The target is a bacterial peptidyl-prolyl cis-trans isomerase: MSRQKLPSGLKIKDTQVGTGAVAERGKLVTIHYRCWQNKGESCGNSHETGQPYSFILGRRQAIAGLEYGVEGMKIGGIRQIVVSPHLAYGKNKVAGLPANAALRFEIELLNIQSPDPHQIPTTK

The starting nanobody, numbered sequentially along its chain, is: QVQLQESGGGLVQAGGSLRLSCTASGRTLSDYNMGWFRQAPGKEREFVATVFADGRYTDYADSVKGRFTISRDNAKNTVYLQMNSLKPEDTAVYYCAAEKYEDPPPGPLEYYWGQGTQVTVSS

A model of the two together, with the target as the first chain:
């Protein structure tokens, strides 16, 4: 199975390689994350909220940097990524972030599931 | 605000081709990652293709790889979807989409949506 080439502006370093199933497109993935800006300002931490983050890979449900950063991880893995602004929020201002913010994440892949085919998504 | 208008839909025979266009007003598309989604009756809206703001990276749903090509022309503020080798299962309303960022990271990704254009592929 060929893997999509990493987009320009995404850097990846595995600090722990997992041993379980591989995050593939079409799967529902669940992660813990920490997010920082380059100067160390936090932009989110799922450990503090107690709420892991879930999304379906390849469905454009998360910012591009995070979606491509998680692809290829194995369950139990921990990965650090650096995400250029065009793979995050670009020129858009999001609460707590300046325009053109580069983001850093530490991602722990907790679980991989097939999406429930009986769910009917609400259009947003 | 971004306002998106699709065109180019219609009725086509299986094996045929169509080219969809999406033109924006209110904002320039050069700042947006853009995409096409589709929705068949009774089904969820599904991802079809995306092209990044810099124009270099594209990606496709597995069901359309090799048959559909997304492109953008930032000078014309327009995104295209070239659809070749069309099949009856490609029948759907096709929506142009621009990525919308409302929540702080990593927050669910949302979109500005066009009104949609119907594509019907007869056997």

All structures here are computed, and every gain or loss in binding is a prediction rather than a measurement.

The first design combines p.Tyr57Lys in CDR2 with p.Pro108Asn in CDR3 and scores below the starting sequence. The binder's Tyr57 rests against the target's Pro7 and Tyr68 and hydrogen-bonds to the latter, while Pro108 only grazes the target's Tyr53 and Gln61. The variant cannot be placed reliably, so its new contacts are unknown. A charged lysine may suit that ring-lined patch poorly, but either substitution could be responsible.

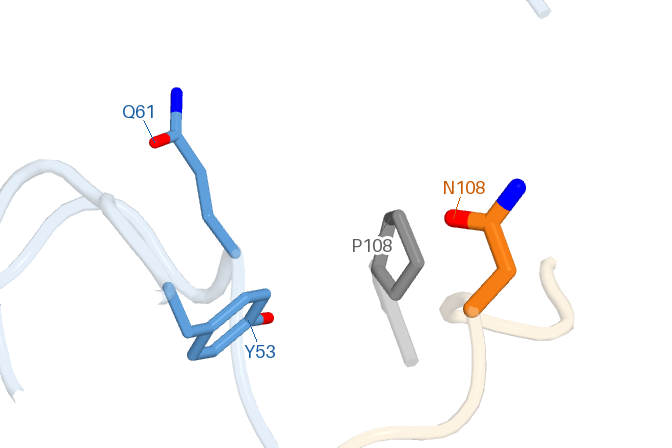
p.Pro108Asn laid onto the parent's pose, with the old side chain in gray, the new one in orange and the target's Tyr53 and Gln61 in blue. Each close-up shows one of several predicted models, with close polar atoms joined by dashes; some don't hold up in repeat predictions, and the text doesn't count them.

Pairing p.Asp103Asn with p.Pro108Glu, both in CDR3, also scores below the parent sequence, still the starting nanobody. Asp103 just brushes the target's Val94, and Pro108 is similarly peripheral. With no dependable model of the variant, these faint contacts do not explain the drop.

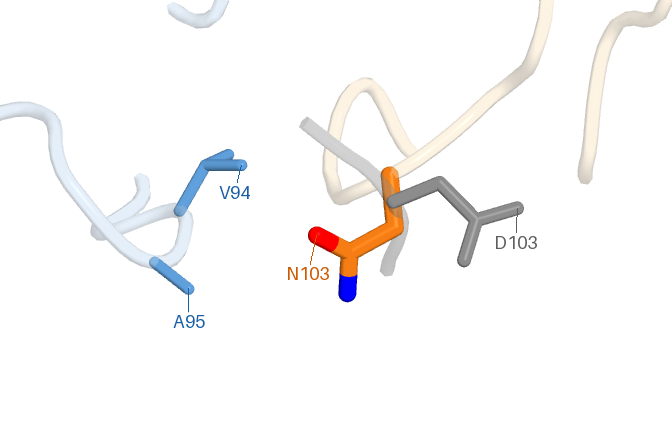
p.Asp103Asn on the parent's pose, beside the target's Val94 and Ala95.

With p.Tyr111Asp, the design falls below the parent. This CDR3 tyrosine hydrogen-bonds to the backbone of the target's Arg60. The new binding mode is uncertain, but aspartate is much shorter and probably cannot make the same bond.

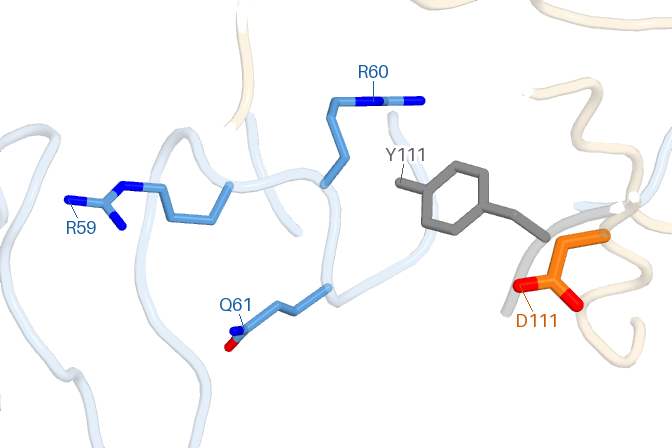
p.Tyr111Asp overlaid on the parent's pose near the target's Arg59, Arg60 and Gln61.

Next come p.Asp54Leu in CDR2 and p.Leu109Ile in CDR3, which together score below the parent and give no trustworthy pose. Asp54 hardly reaches the target's His86, whereas Leu109 lies along the target loop of Arg60, Gln61 and Ala62 and shares a backbone hydrogen bond with Gln61. Isoleucine branches closer to the main chain and might disturb that pairing, though its effect cannot be separated from the change at 54.

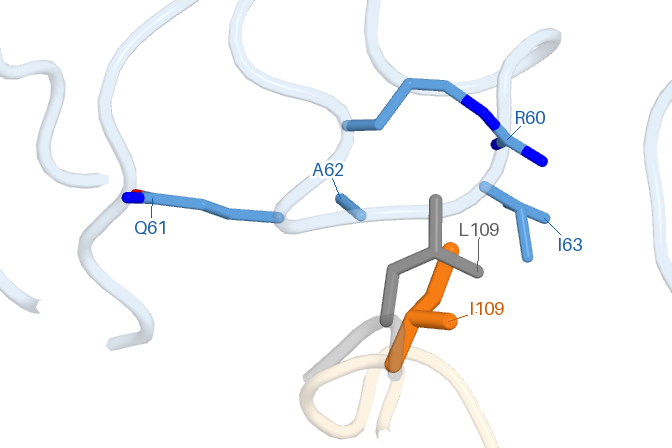
p.Leu109Ile beside the target's Arg60, Gln61, Ala62 and Ile63.

A design carrying p.Asp59Arg in CDR2 and p.Tyr101Val in CDR3 lands below the parent. Asp59 forms a salt bridge with the target's Arg25 and a hydrogen bond with its Tyr68, and the binder's Tyr101 nestles against the target's Tyr89, Asn92 and Val94. No convincing complex emerges. Arginine would face a like charge and valine would cover less surface, so both are plausible liabilities.

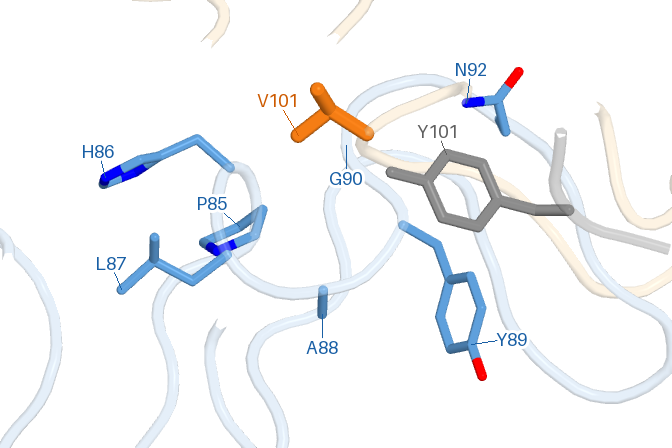
p.Tyr101Val on the parent's pose, with the target's Leu87, Tyr89 and Asn92 among the residues drawn.

On its own, p.Tyr101Glu scores below the parent. It replaces the ring that meets the target's Tyr89, Asn92 and Val94 with a flexible acid, and the placement becomes unclear. Neither glutamate nor valine offers a broad aromatic face, which may be what this patch prefers.

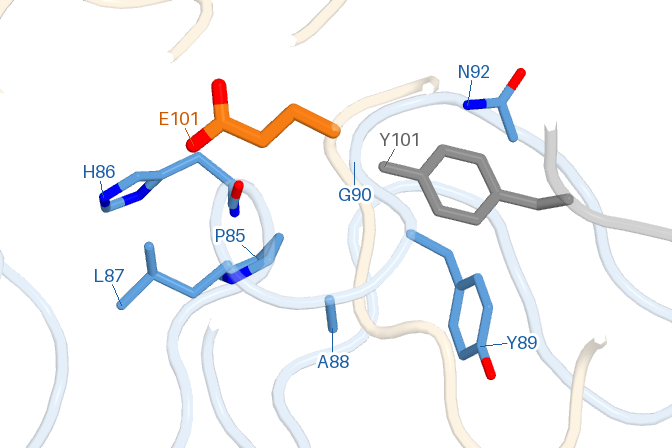
p.Tyr101Glu laid onto the parent's pose, near target residues that include Tyr89, Gly90 and Asn92.

The CDR3 substitution p.Pro106Leu comes in below the parent. Pro106 sits in a hydrophobic pocket formed by the target's strand residues Tyr33 and Tyr53 and its helical Leu66. Leucine is hydrophobic too, yet yields no reliable pose, suggesting that proline's compact shape or its restraint on the loop matters.

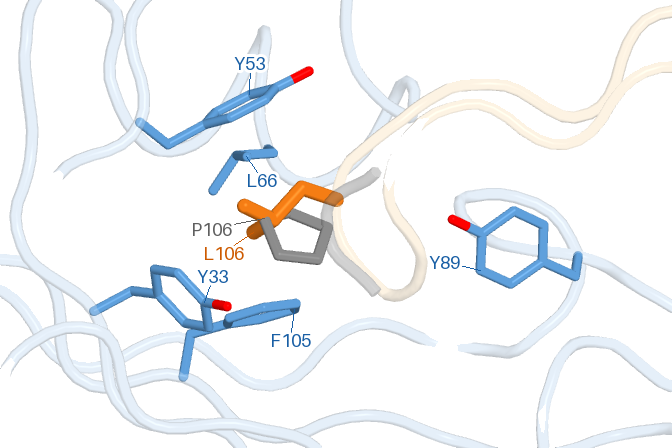
p.Pro106Leu among the target's Tyr33, Tyr53, Leu66, Tyr89 and Phe105.

For p.Glu99Gln, also in CDR3, the score is below the parent's. Glu99 makes a salt bridge with the target's Arg60, and glutamine keeps nearly the same shape without the charge. The variant's contacts are unresolved, but losing that attraction is the likely cost.

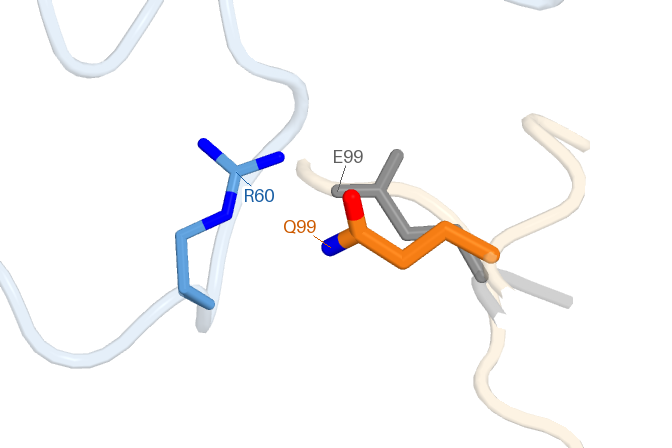
p.Glu99Gln on the parent's pose, opposite the target's Arg60.

Together, p.Tyr57Arg and p.Glu99Asp score below the parent, again without a settled pose. Arginine brings a positive charge to the target's Pro7 and Tyr68, as lysine did. Aspartate keeps the negative charge but may be too short to bridge well to the target's Arg60. The pair does not reveal which matters more.

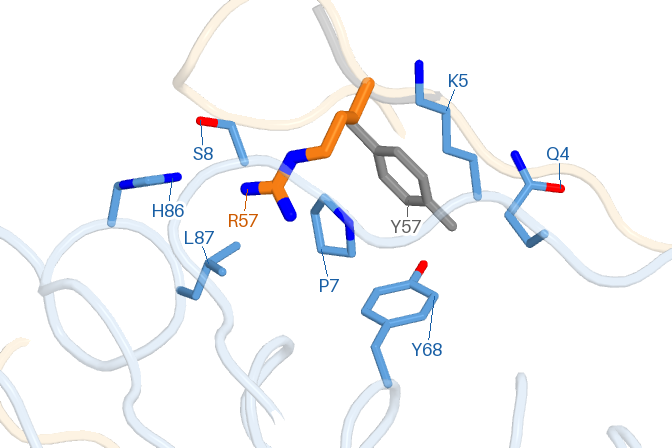
p.Tyr57Arg overlaid on the parent's pose, with the target's Pro7, Tyr68 and nearby residues.

In CDR1, p.Asp31Tyr scores above the parent. Asp31 forms a salt bridge with the target's Lys91. Tyr31 instead leans against that lysine and gains a backbone hydrogen bond to the target's Asn92. Lysine has a long hydrocarbon stem that a ring can cover, and this may be worth more than an exposed charge pair. The design becomes the parent sequence.

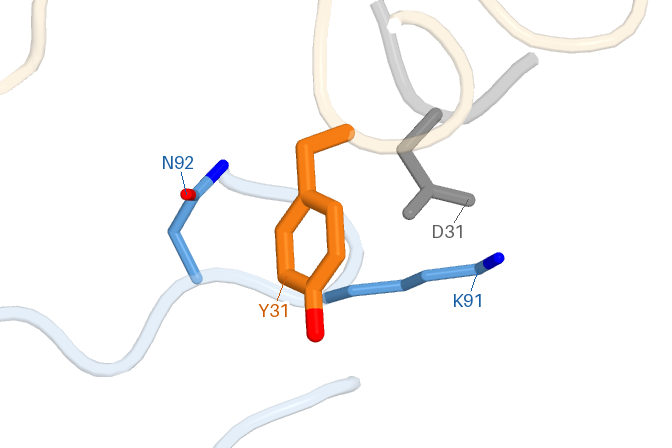
p.Asp31Tyr beside the target's Lys91 and Asn92.

Adding p.Gly107Val in CDR3 sends the design far below this parent. Gly107 hydrogen-bonds through its backbone to the target's Tyr53, and the valine variant has no well-defined position. Between Pro106 and Pro108, the loop may have little freedom to accommodate a branched side chain.

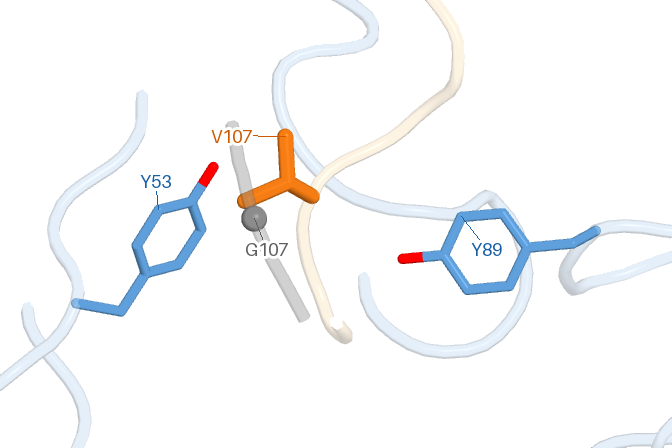
p.Gly107Val near the target's Tyr53 and Tyr89.

The combination of p.Ser30Asn in CDR1 and p.Gly107Ser scores far below the parent and leaves the complex uncertain. Ser30 makes only glancing contact with the target's Lys91, while Gly107 supplies the bond to its Tyr53. Even a small side chain may be awkward between the two prolines, although Asn30 could contribute.

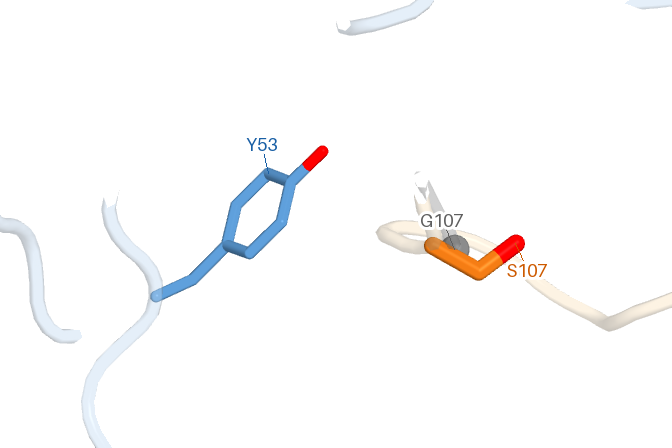
p.Gly107Ser next to the target's Tyr53.

With p.Glu110Arg in CDR3, the result is far below the parent. Glu110 only skims the target's terminal Thr123 and Lys124, too little contact to explain the loss, and the arginine cannot be located with confidence. Repulsion is one possibility, since the target's Arg59, Arg60 and Lys124 are all nearby.

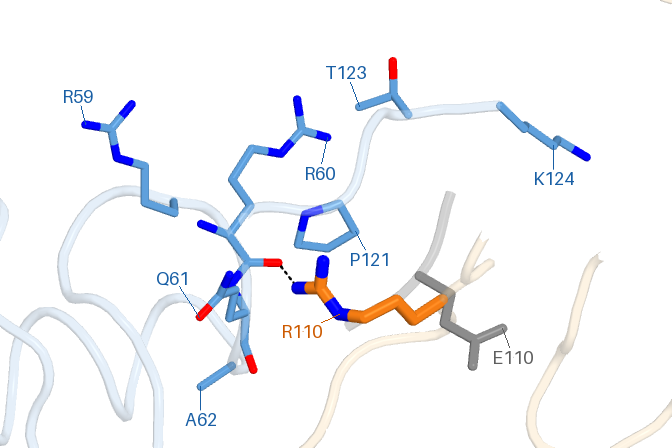
p.Glu110Arg with the target's Arg59, Arg60, Thr123, Lys124 and their neighbours.

Combining p.Gly107Val with p.Pro108Gln lifts the design above the parent. Where glycine bonded to the target's Tyr53, Val107 fills the pocket of Tyr33, Tyr53, Leu66 and Phe105 and makes a backbone-to-backbone hydrogen bond with the target's Ile63. Gln108 rests against Tyr53, which proline scarcely reached. The binder's Pro106 gives up its contacts with Tyr33 and Leu66 and gains a backbone hydrogen bond to the target's Tyr89.

Valine alone scored far below the same parent, so its effect depends on its neighbour. Replacing Pro108 probably lets the loop rearrange and seat valine in the pocket. Gln108 is not tested alone, and both substitutions are carried forward.

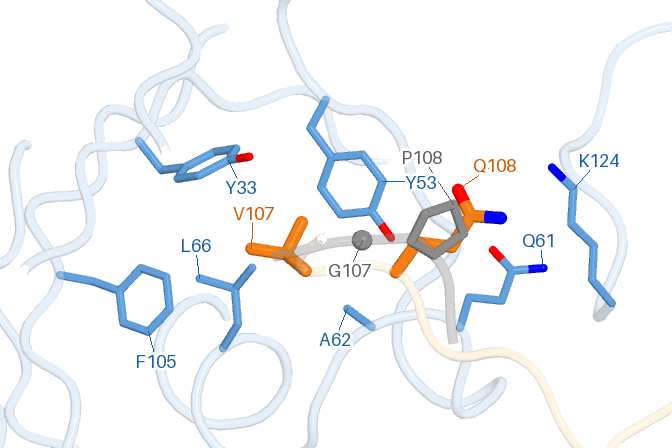
p.Gly107Val and p.Pro108Gln with the target's Tyr33, Tyr53, Leu66, Phe105 and surrounding residues.

Back in CDR2, p.Tyr57Leu scores above the updated parent. By now Tyr57 touches the target's Pro7 and Tyr68 without its original hydrogen bond. Leu57 keeps the Pro7 contact, and the binder's Phe52 takes over against Tyr68. A smaller nonpolar side chain may make room for Phe52 while avoiding the charge of lysine or arginine. Leu57 joins the parent sequence.

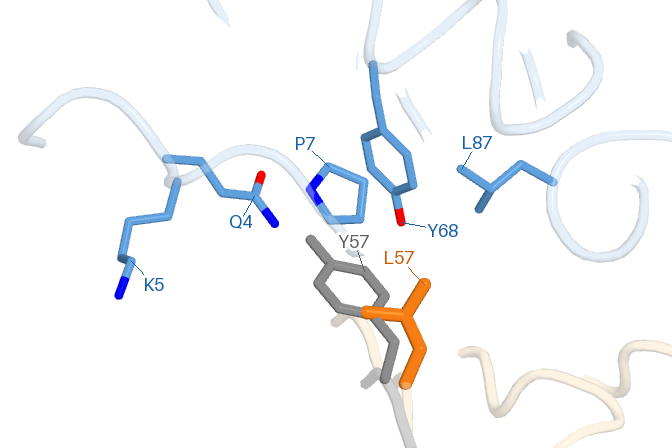
p.Tyr57Leu near the target's Pro7, Tyr68 and Leu87.

In this background, p.Tyr111Asp scores far below the parent. Tyr111 now contacts the target's Thr123 as well as bonding to the Arg60 backbone. As before, aspartate gives no credible pose, which supports a need for tyrosine's reach and bulk.

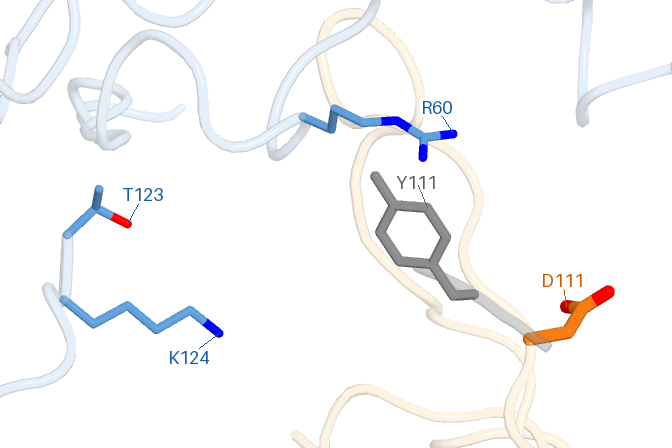
p.Tyr111Asp beside the target's Arg60, Thr123 and Lys124.

The reversion p.Tyr31Asp puts the design far below the parent. It removes the ring lying against the target's Lys91, and the model is too uncertain to show whether the bond to Asn92 survives or the salt bridge returns. Tyrosine's predicted advantage thus holds after the changes in CDR2 and CDR3.

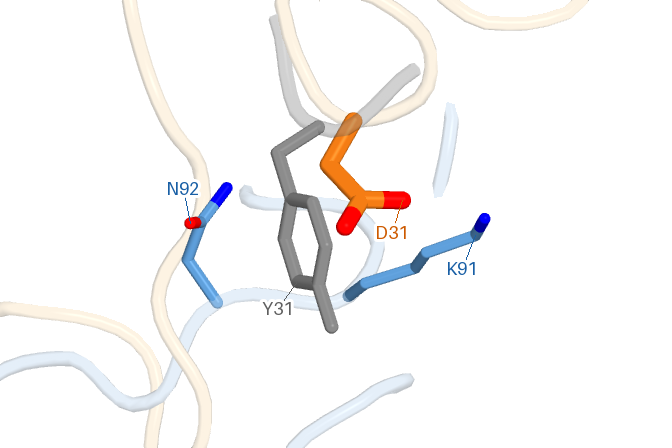
p.Tyr31Asp on the parent's pose, beside the target's Lys91 and Asn92.

The best design carries p.Asp31Tyr, p.Tyr57Leu, p.Gly107Val and p.Pro108Gln. It scores far above the start, with a moderately confident predicted interface, and its sequence is: QVQLQESGGGLVQAGGSLRLSCTASGRTLSYYNMGWFRQAPGKEREFVATVFADGRLTDYADSVKGRFTISRDNAKNTVYLQMNSLKPEDTAVYYCAAEKYEDPPPVQLEYYWGQGTQVTVSS

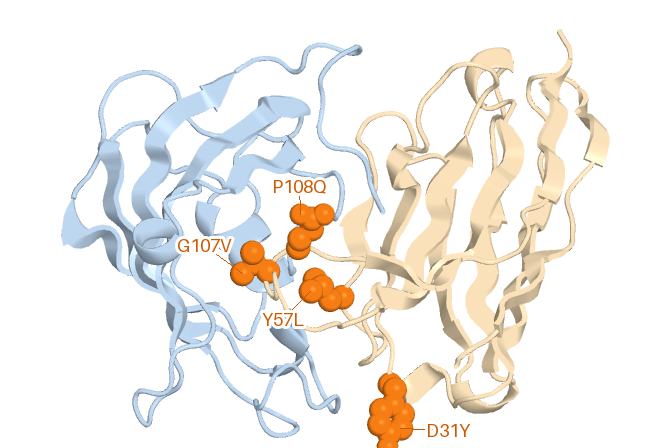
The whole final complex, with the target in pale blue, the binder in pale orange and the side chains that differ from the start as orange spheres.

For this target, the predictions favor a CDR3 that puts a compact hydrophobic side chain into the pocket of Tyr33, Tyr53, Leu66 and Phe105. The binder's Val107 does this when Gln108 follows it, and the backbones of Val107 and Leu109 pair with the target's Ile63 and Gln61. Around that core, the models prefer tyrosines at binder positions 31, 101 and 111, facing the target's Lys91, Tyr89 and Arg60 respectively, and nonpolar Leu57 against its Pro7. They also favor keeping Pro106 and the acids Glu99 and Asp59, which meet the target's Arg60 and Arg25.

The predictions argue against swapping those three tyrosines for acids, neutralizing Glu99, placing arginine at 110, or giving position 107 a side chain while both flanking prolines remain. Positive charges at 57 and 59 also look unpromising, though they appear only alongside other substitutions.